# Reviewing a nanobody against a nuclear transport factor 2 family protein

The site on this nuclear transport factor 2 family protein poses a mixed chemical problem. Aromatic and aliphatic side chains lie beside charged ones and a stretch rich in alanine, glycine and proline. A binder has to cover greasy surface while compensating the polar groups that it takes out of water.

Target sequence: MTAQATDRDAILRVAQDYVEGMLFADESRLRSAFHPQCRIIGHFRGELEWLSLDDFVGALLDAGPALAEGGTPVWDVQALDITGDAASLKVVDDYAEMRFTDYLSLLKIGGRWSIINKLYYLHD

Starting nanobody: QLQLVESGGGLVQPGGSLRLSCEASGSTSGIFKMAWYRQAPGKQRELVAWINGLGDTAYADSVKGRFTISRDNAKNTVYLQMNSLRPEDTAIYYCAAYERRGYGADIHWGKGTPVTVSS

Backbone model:
Amino acid sequence: MTAQATDRDAILRVAQDYVEGMLFADESRLRSAFHPQCRIIGHFRGELEWLSLDDFVGALLDAGPALAEGGTPVWDVQALDITGDAASLKVVDDYAEMRFTDYLSLLKIGGRWSIINKLYYLHD
Amino acid sequence: QLQLVESGGGLVQPGGSLRLSCEASGSTSGIFKMAWYRQAPGKQRELVAWINGLGDTAYADSVKGRFTISRDNAKNTVYLQMNSLRPEDTAIYYCAAYERRGYGADIHWGKGTPVTVSS
């Protein structure tokens, strides 16, 4: 098993924690996936968002779960590019009847991969 | 501009049933989730059930198996069927609508409909 194959599995697990943390409003899973200093950036129906992690988590908790317990998350990996301790991951995910394309930047710090930036596009 | 009007509350004996309705009118296009909350005297308002636009539902543990939330999309109306009512279900029941605000929501509240479960 190559070092990059192990990193690929770890990054995909981080992405799963992000998507499921968001869908189920699970604060601990969200904070496990994201670096504390990350930003969440994109246009939400024409309005620019530039959120800290605390603001993003707070907003998701205010909204509550978008999928009932036991529901099936819908998301798909479009591309993953790993160079050393840095990675770029593109996913398409469904959240609250909306479809997003996420461009996730990840960094490996102390042996652990974390999302350091989420740049998103909300589809029509 | 968004208005929520609850109805169906009243006095009922233990073991009885009531059906609450909440009709949403006005600026409803941004509403992605509807919920019922309740508040007994001297207690905090608590979530009872929610339903989203996909028909997914969730319930507080205290009401699972006894209450059913449902939605009539054509009328922008949400219902709470309450069966096997108990004195501890006595509360003012509030309809809530979640209006999208970025990743989160602004919550809009109805005026409430009182439910009393007593012999």

All structures and binding outcomes here come from computation, not experiment. Residues are numbered sequentially along each chain, not by an antibody scheme. Each variant is made from the best design so far, called the template.

## 1. Lys33→Val, Leu54→Gly and Gly102→Tyr

Against the template, Lys33→Val with Leu54→Gly and Gly102→Tyr likely loses on binding. In the template, Lys33 in CDR1 hydrogen-bonds to the backbone of target Ala63, Leu54 in CDR2 rests against target Glu97, and Gly102 in CDR3 grazes target Phe44 and Glu49. The variant cannot be placed reliably, and no single mutation can be blamed.

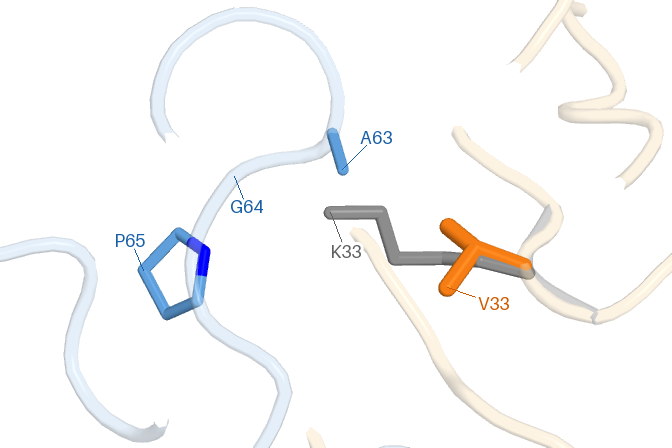
Lys33→Val overlaid on the template's pose, with the old side chain gray, the new one orange, and target Ala63, Gly64 and Pro65 blue. Dashes in these pictures mark polar contacts in a single prediction; the text follows the consensus of the predictions, so the two can differ.

## 2. Tyr98→Ala

The Tyr98→Ala mutant is classed as reducing predicted affinity. Tyr98 in CDR3 lies against Ala63 in a target helix. Alanine may leave that surface uncovered or give the loop less support, but there is no dependable model of the new contacts.

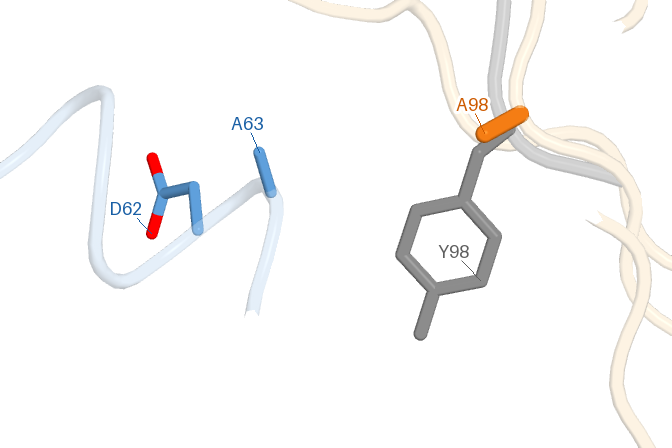
Tyr98→Ala overlaid on the template's pose, beside target Asp62 and Ala63.

## 3. Lys33→Asp

Predicted binding after Lys33→Asp is worse than that of the template. Lysine donates a hydrogen bond to the backbone of target Ala63. The variant's position is uncertain, but a carboxylate cannot donate that bond and is presumably a poor neighbour for a carbonyl oxygen.

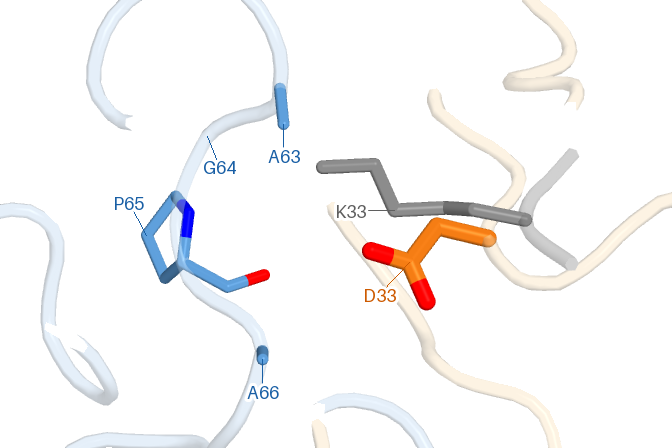
Lys33→Asp beside target Ala63, Gly64, Pro65 and Ala66.

## 4. Tyr103→Phe

Tyr103→Phe likely wins on binding against the template. Tyr103 in CDR3 sits among target Phe56, Leu60, Tyr95, Phe100 and Tyr120. Phenylalanine keeps these neighbours and adds target Phe44, while losing the hydroxyl's hydrogen bond to target Lys118 and a backbone bond to target Glu49. Ring packing in this hydrophobic pocket appears to outweigh those losses. This variant becomes the template.

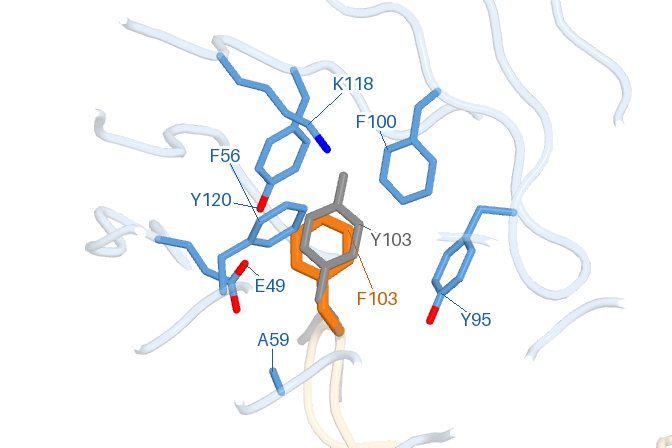
Tyr103→Phe among target Glu49, Phe56, Tyr95, Phe100, Lys118 and Tyr120.

## 5. Tyr98→Phe

The Tyr98→Phe mutant is predicted to be affinity-neutral. Where tyrosine presses against target Ala63, phenylalanine only brushes it and the adjacent Asp62. Taken with the alanine result, this suggests that the ring matters more than its hydroxyl. The template keeps Tyr98.

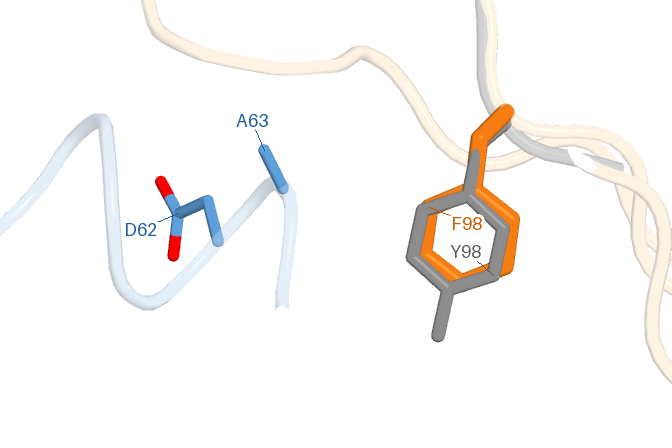
Tyr98→Phe next to target Asp62 and Ala63.

## 6. Arg100→Phe

Modelled binding after Arg100→Phe is far worse than the template's. Arg100 in CDR3 lies along target Phe44 and Met98. Those neighbours might seem to suit a ring, yet the variant finds no convincing placement. A broad, rigid side chain may not fit where a flexible one does.

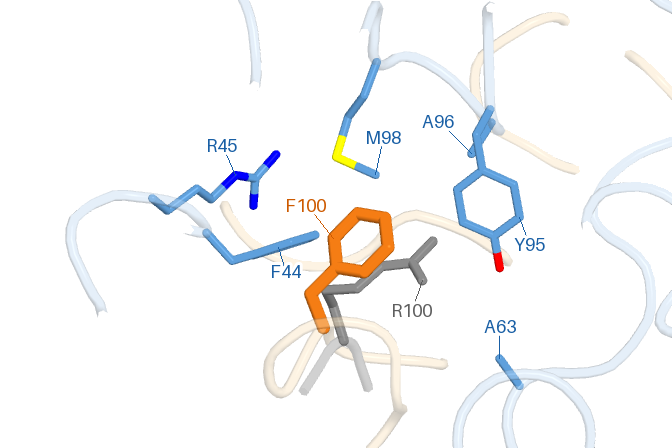
Arg100→Phe near target Phe44, Arg45, Ala96 and Met98.

## 7. Arg100→Val, Gly102→Val and Phe103→Leu

Together, Arg100→Val, Gly102→Val and Phe103→Leu likely lose heavily to the template on binding. All three original residues touch target Phe44, Gly102 only lightly, and Phe103 occupies the aromatic pocket. Branched valines could constrain CDR3 and leucine could underfill the pocket, but the new contacts are unresolved and the effects cannot be separated.

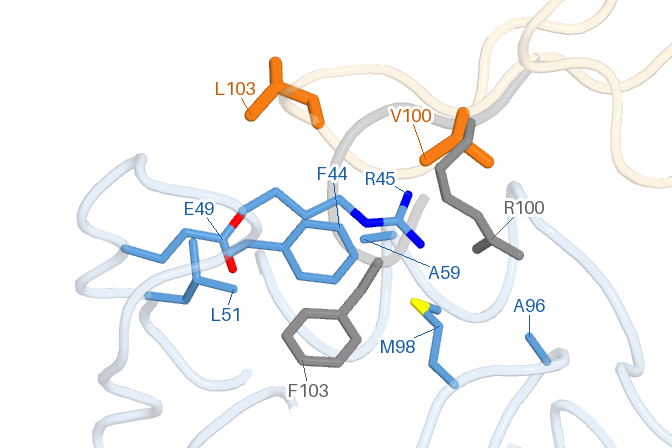
Phe103→Leu and Arg100→Val overlaid on the template's pose, near target Phe44, Glu49, Leu51 and Met98.

## 8. Phe103→Ile

Phe103→Ile is computed to be strongly affinity-reducing. The template's ring nestles among target Phe44, Phe56, Leu60, Tyr95, Phe100 and Tyr120, whereas the isoleucine variant has no trustworthy bound arrangement. Hydrophobicity alone seems insufficient: a short, branched side chain lacks the reach and flat face of a ring.

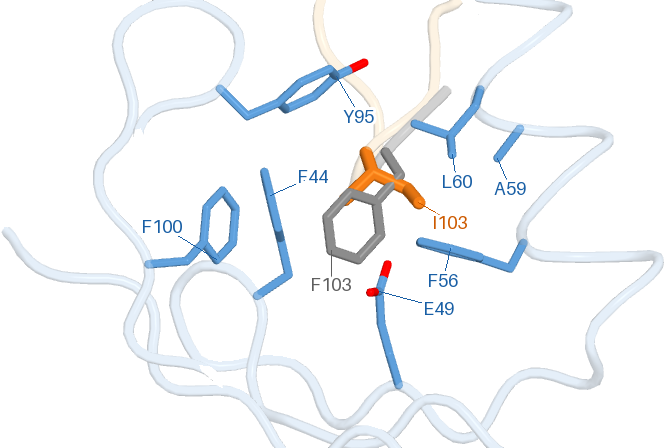
Phe103→Ile among target Phe44, Phe56, Leu60, Tyr95 and Phe100.

## 9. Phe32→Tyr, Arg100→Tyr and Phe103→Leu

After Phe32→Tyr, Arg100→Tyr and Phe103→Leu, expected binding is far worse than the template's. Phe32 in CDR1 originally contacts target Ala63, and the variant's contacts cannot be assigned. Adding a ring at binder position 100 and removing one at 103 both echo earlier losses, though neither is isolated here.

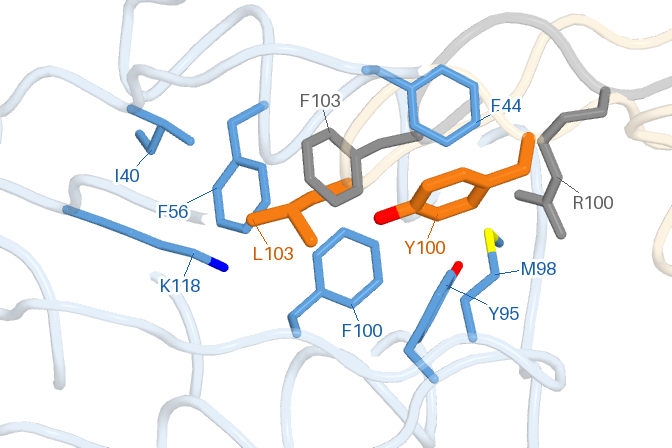
Phe103→Leu and Arg100→Tyr near target Phe44, Phe56, Tyr95 and Met98.

## 10. Ala58→Lys

Against the template, Ala58→Lys likely loses on binding by a wide margin. Ala58 in CDR2 has no consistent contact with the target, and the lysine variant cannot be positioned with confidence. The contacts do not explain this result.

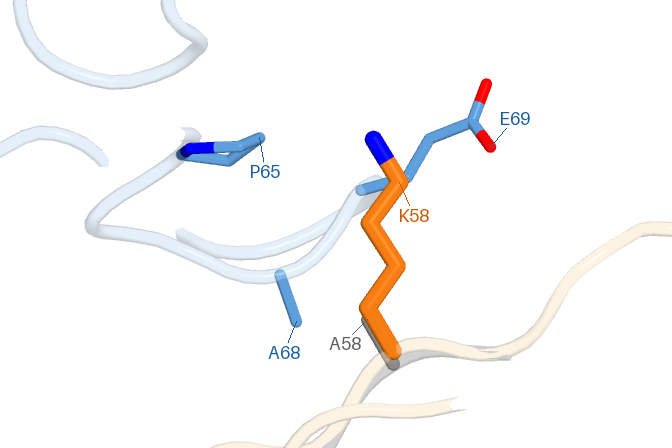
Ala58→Lys overlaid on the template's pose, with target Pro65, Ala68 and Glu69.

## 11. Lys33→Leu, Arg100→Ile and Ile107→Thr

The mutant carrying Lys33→Leu, Arg100→Ile and Ile107→Thr is classed as sharply reducing predicted affinity. In the template, Lys33 bonds to the backbone of target Ala63 and Pro65, Arg100 meets target Phe44 and Met98, and Ile107 in CDR3 skims target Asp62. No reliable complex emerges. Leucine cannot make lysine's hydrogen bonds, which is one plausible cause among several.

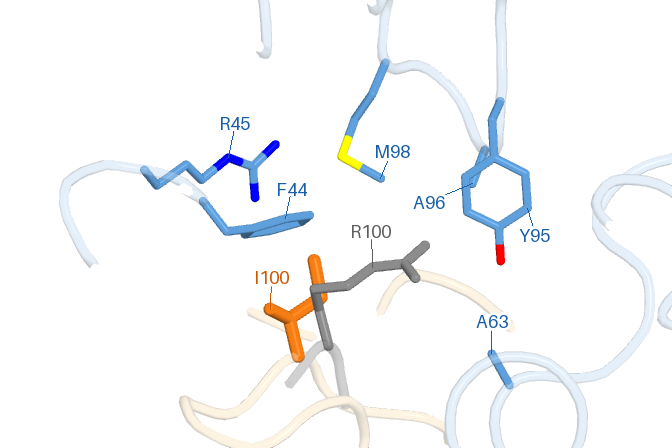
Arg100→Ile overlaid on the template's pose, near target Phe44, Arg45 and Met98.

## 12. Asp56→Glu, Gly102→Ser and Phe103→Tyr

Predicted binding after Asp56→Glu, Gly102→Ser and Phe103→Tyr is better than the template's. Asp56 in CDR2 makes no lasting contact, but the longer Glu56 reaches target Ala68, touching it and hydrogen-bonding to its backbone. Ser102 turns glycine's glancing contacts into packing with target Phe44 and a hydrogen bond to target Glu49. Tyr103 recovers its bond to target Lys118 and adds target Met22, while leaving Phe44.

Elsewhere, binder Phe32 and Arg100 engage target Ala96, Arg100 approaches the like charge of target Arg45, and binder Leu54 stops packing against target Glu97. No mutation earns the credit alone, and all three enter the template.

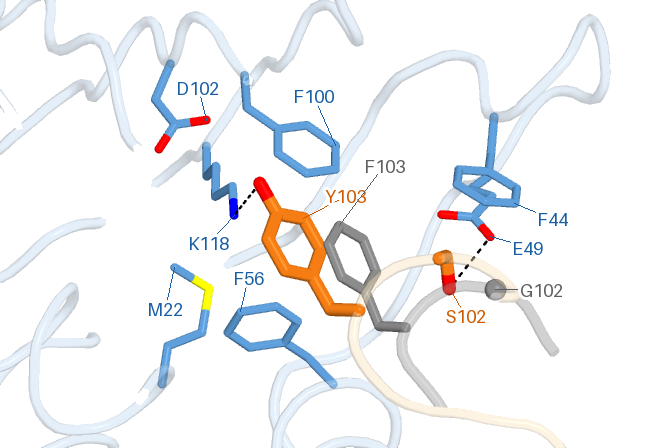
Phe103→Tyr and Gly102→Ser among target Met22, Phe44, Glu49, Phe56 and Lys118.

## 13. Phe32→Leu

Phe32→Leu likely loses badly on binding against the new template. Binder Phe32 now leans on target Ala96, and the leucine variant's placement is unclear. The ring may supply reach toward this target loop, or help hold CDR1 in shape.

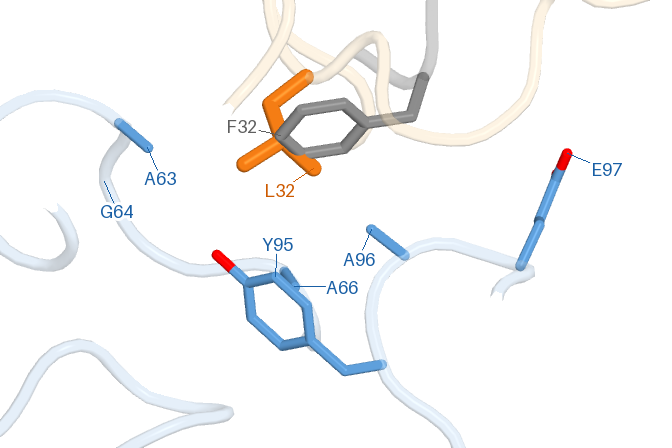
Phe32→Leu near target Ala63, Ala66, Ala96 and Glu97.

## 14. Ser102→Pro

The Ser102→Pro mutant is predicted to be strongly affinity-reducing. Serine sits against target Phe44 and hydrogen-bonds to target Glu49. Proline removes both the hydroxyl and the backbone NH and restricts the loop's shape. Any of these could matter, and there is no credible pose to distinguish them.

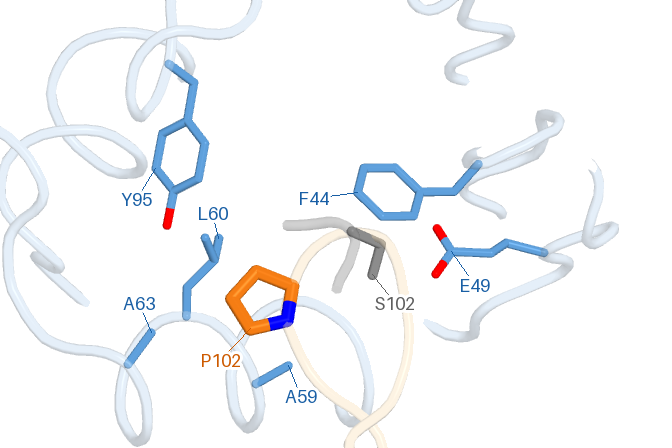
Ser102→Pro with target Phe44, Glu49, Leu60 and Tyr95.

## 15. Arg100→Ala

Computed binding after Arg100→Ala is better than the template's. Arginine here forms a salt bridge with target Glu97 and bonds to the backbone of target Ala96, but lies close to target Arg45. Alanine gives up both the bonds and the repulsion while keeping contact with target Met98, and binder Phe32 gains packing against target Glu97.

Charge relief may help, but phenylalanine also removes the charge and fares poorly on an earlier template, so small size probably matters too. Ala100 is carried forward.

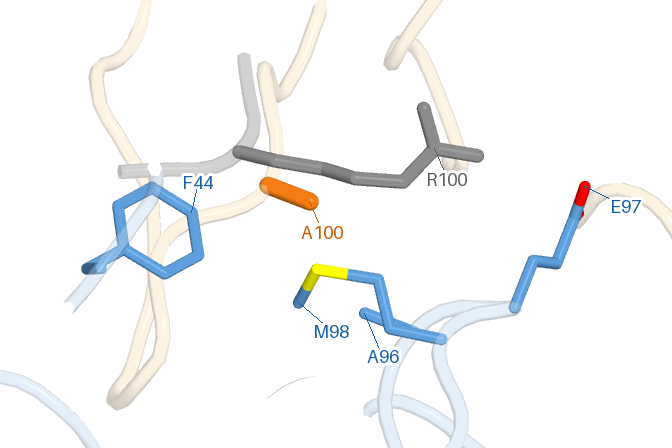
Arg100→Ala beside target Phe44, Ala96, Glu97 and Met98.

## 16. Phe32→Leu with Ala100 in place

Against the updated template, Phe32→Leu likely loses by a large margin on binding. Phenylalanine spans target Ala66, Ala96 and Glu97, whereas leucine touches target Ala63 and Ala66. Binder Lys33 trades its bonds to the backbone of target Ala63 and Pro65 for that of Asp62, and binder Trp50 loses target Leu67. New contacts from binder Leu54 to target Pro65 and Ala68 apparently do not compensate. The ring seems to hold the nanobody in register across two target loops, and Phe32 stays.

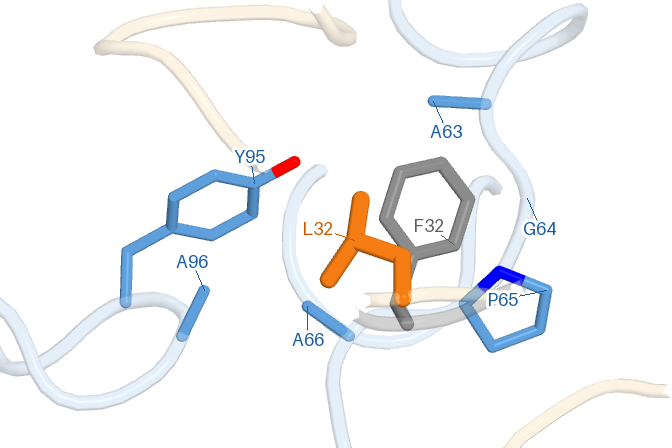
Phe32→Leu, with the template overlaid on the variant's pose, near target Ala63, Pro65, Ala66 and Ala96.

## The resulting design

The best design overall is variant 15: QLQLVESGGGLVQPGGSLRLSCEASGSTSGIFKMAWYRQAPGKQRELVAWINGLGETAYADSVKGRFTISRDNAKNTVYLQMNSLRPEDTAIYYCAAYEARSYGADIHWGKGTPVTVSS

It differs from the start by Asp56→Glu, Arg100→Ala and Gly102→Ser, with position 103 back at tyrosine. Its predicted binding is far better than the starting nanobody's, although the modelled interface is only moderately certain.

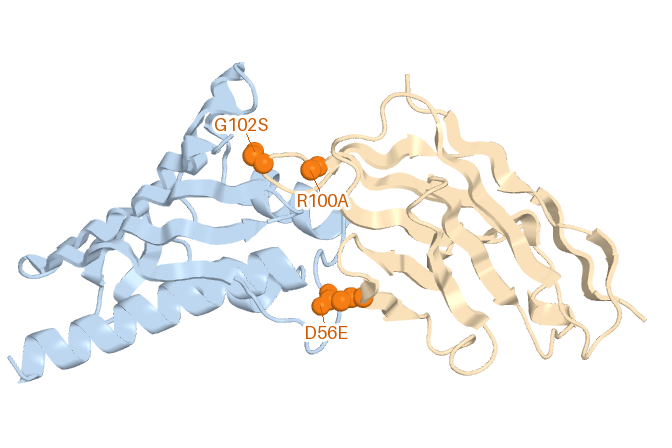
The final complex, with the target pale blue, the nanobody pale orange and side chains that differ from the start as orange spheres.

## What this target wants from a binder

The predictions favor a CDR3 that brings an aromatic ring at position 103 to the target's hydrophobic surface. Either phenylalanine or tyrosine serves, though the exact seat varies: in the final model Tyr103 meets target Glu49, Leu51, Phe56, Ala59 and Leu60. Small, polar Ser102 fits against target Phe44, Phe100 and Tyr120, hydrogen-bonding to target Glu49 and Tyr120. Nearby, the models favor alanine at binder position 100 and a ring at 98. Binder Arg101 forms a salt bridge with target Glu49, but its contribution is untested.

In CDR1, they favor phenylalanine at 32 to span the target's loops and lysine at 33 to donate hydrogen bonds to its backbone. CDR2 adds Trp50 against target Leu67 and Ala68, with Asn52 and Glu56 bonding to nearby target backbone.

The predictions disfavor aliphatic replacements for the binder's rings at 32, 98 and 103, as well as aspartate at 33, bulky hydrophobic residues at 100, proline at 102 and, for reasons the contacts leave open, lysine at 58.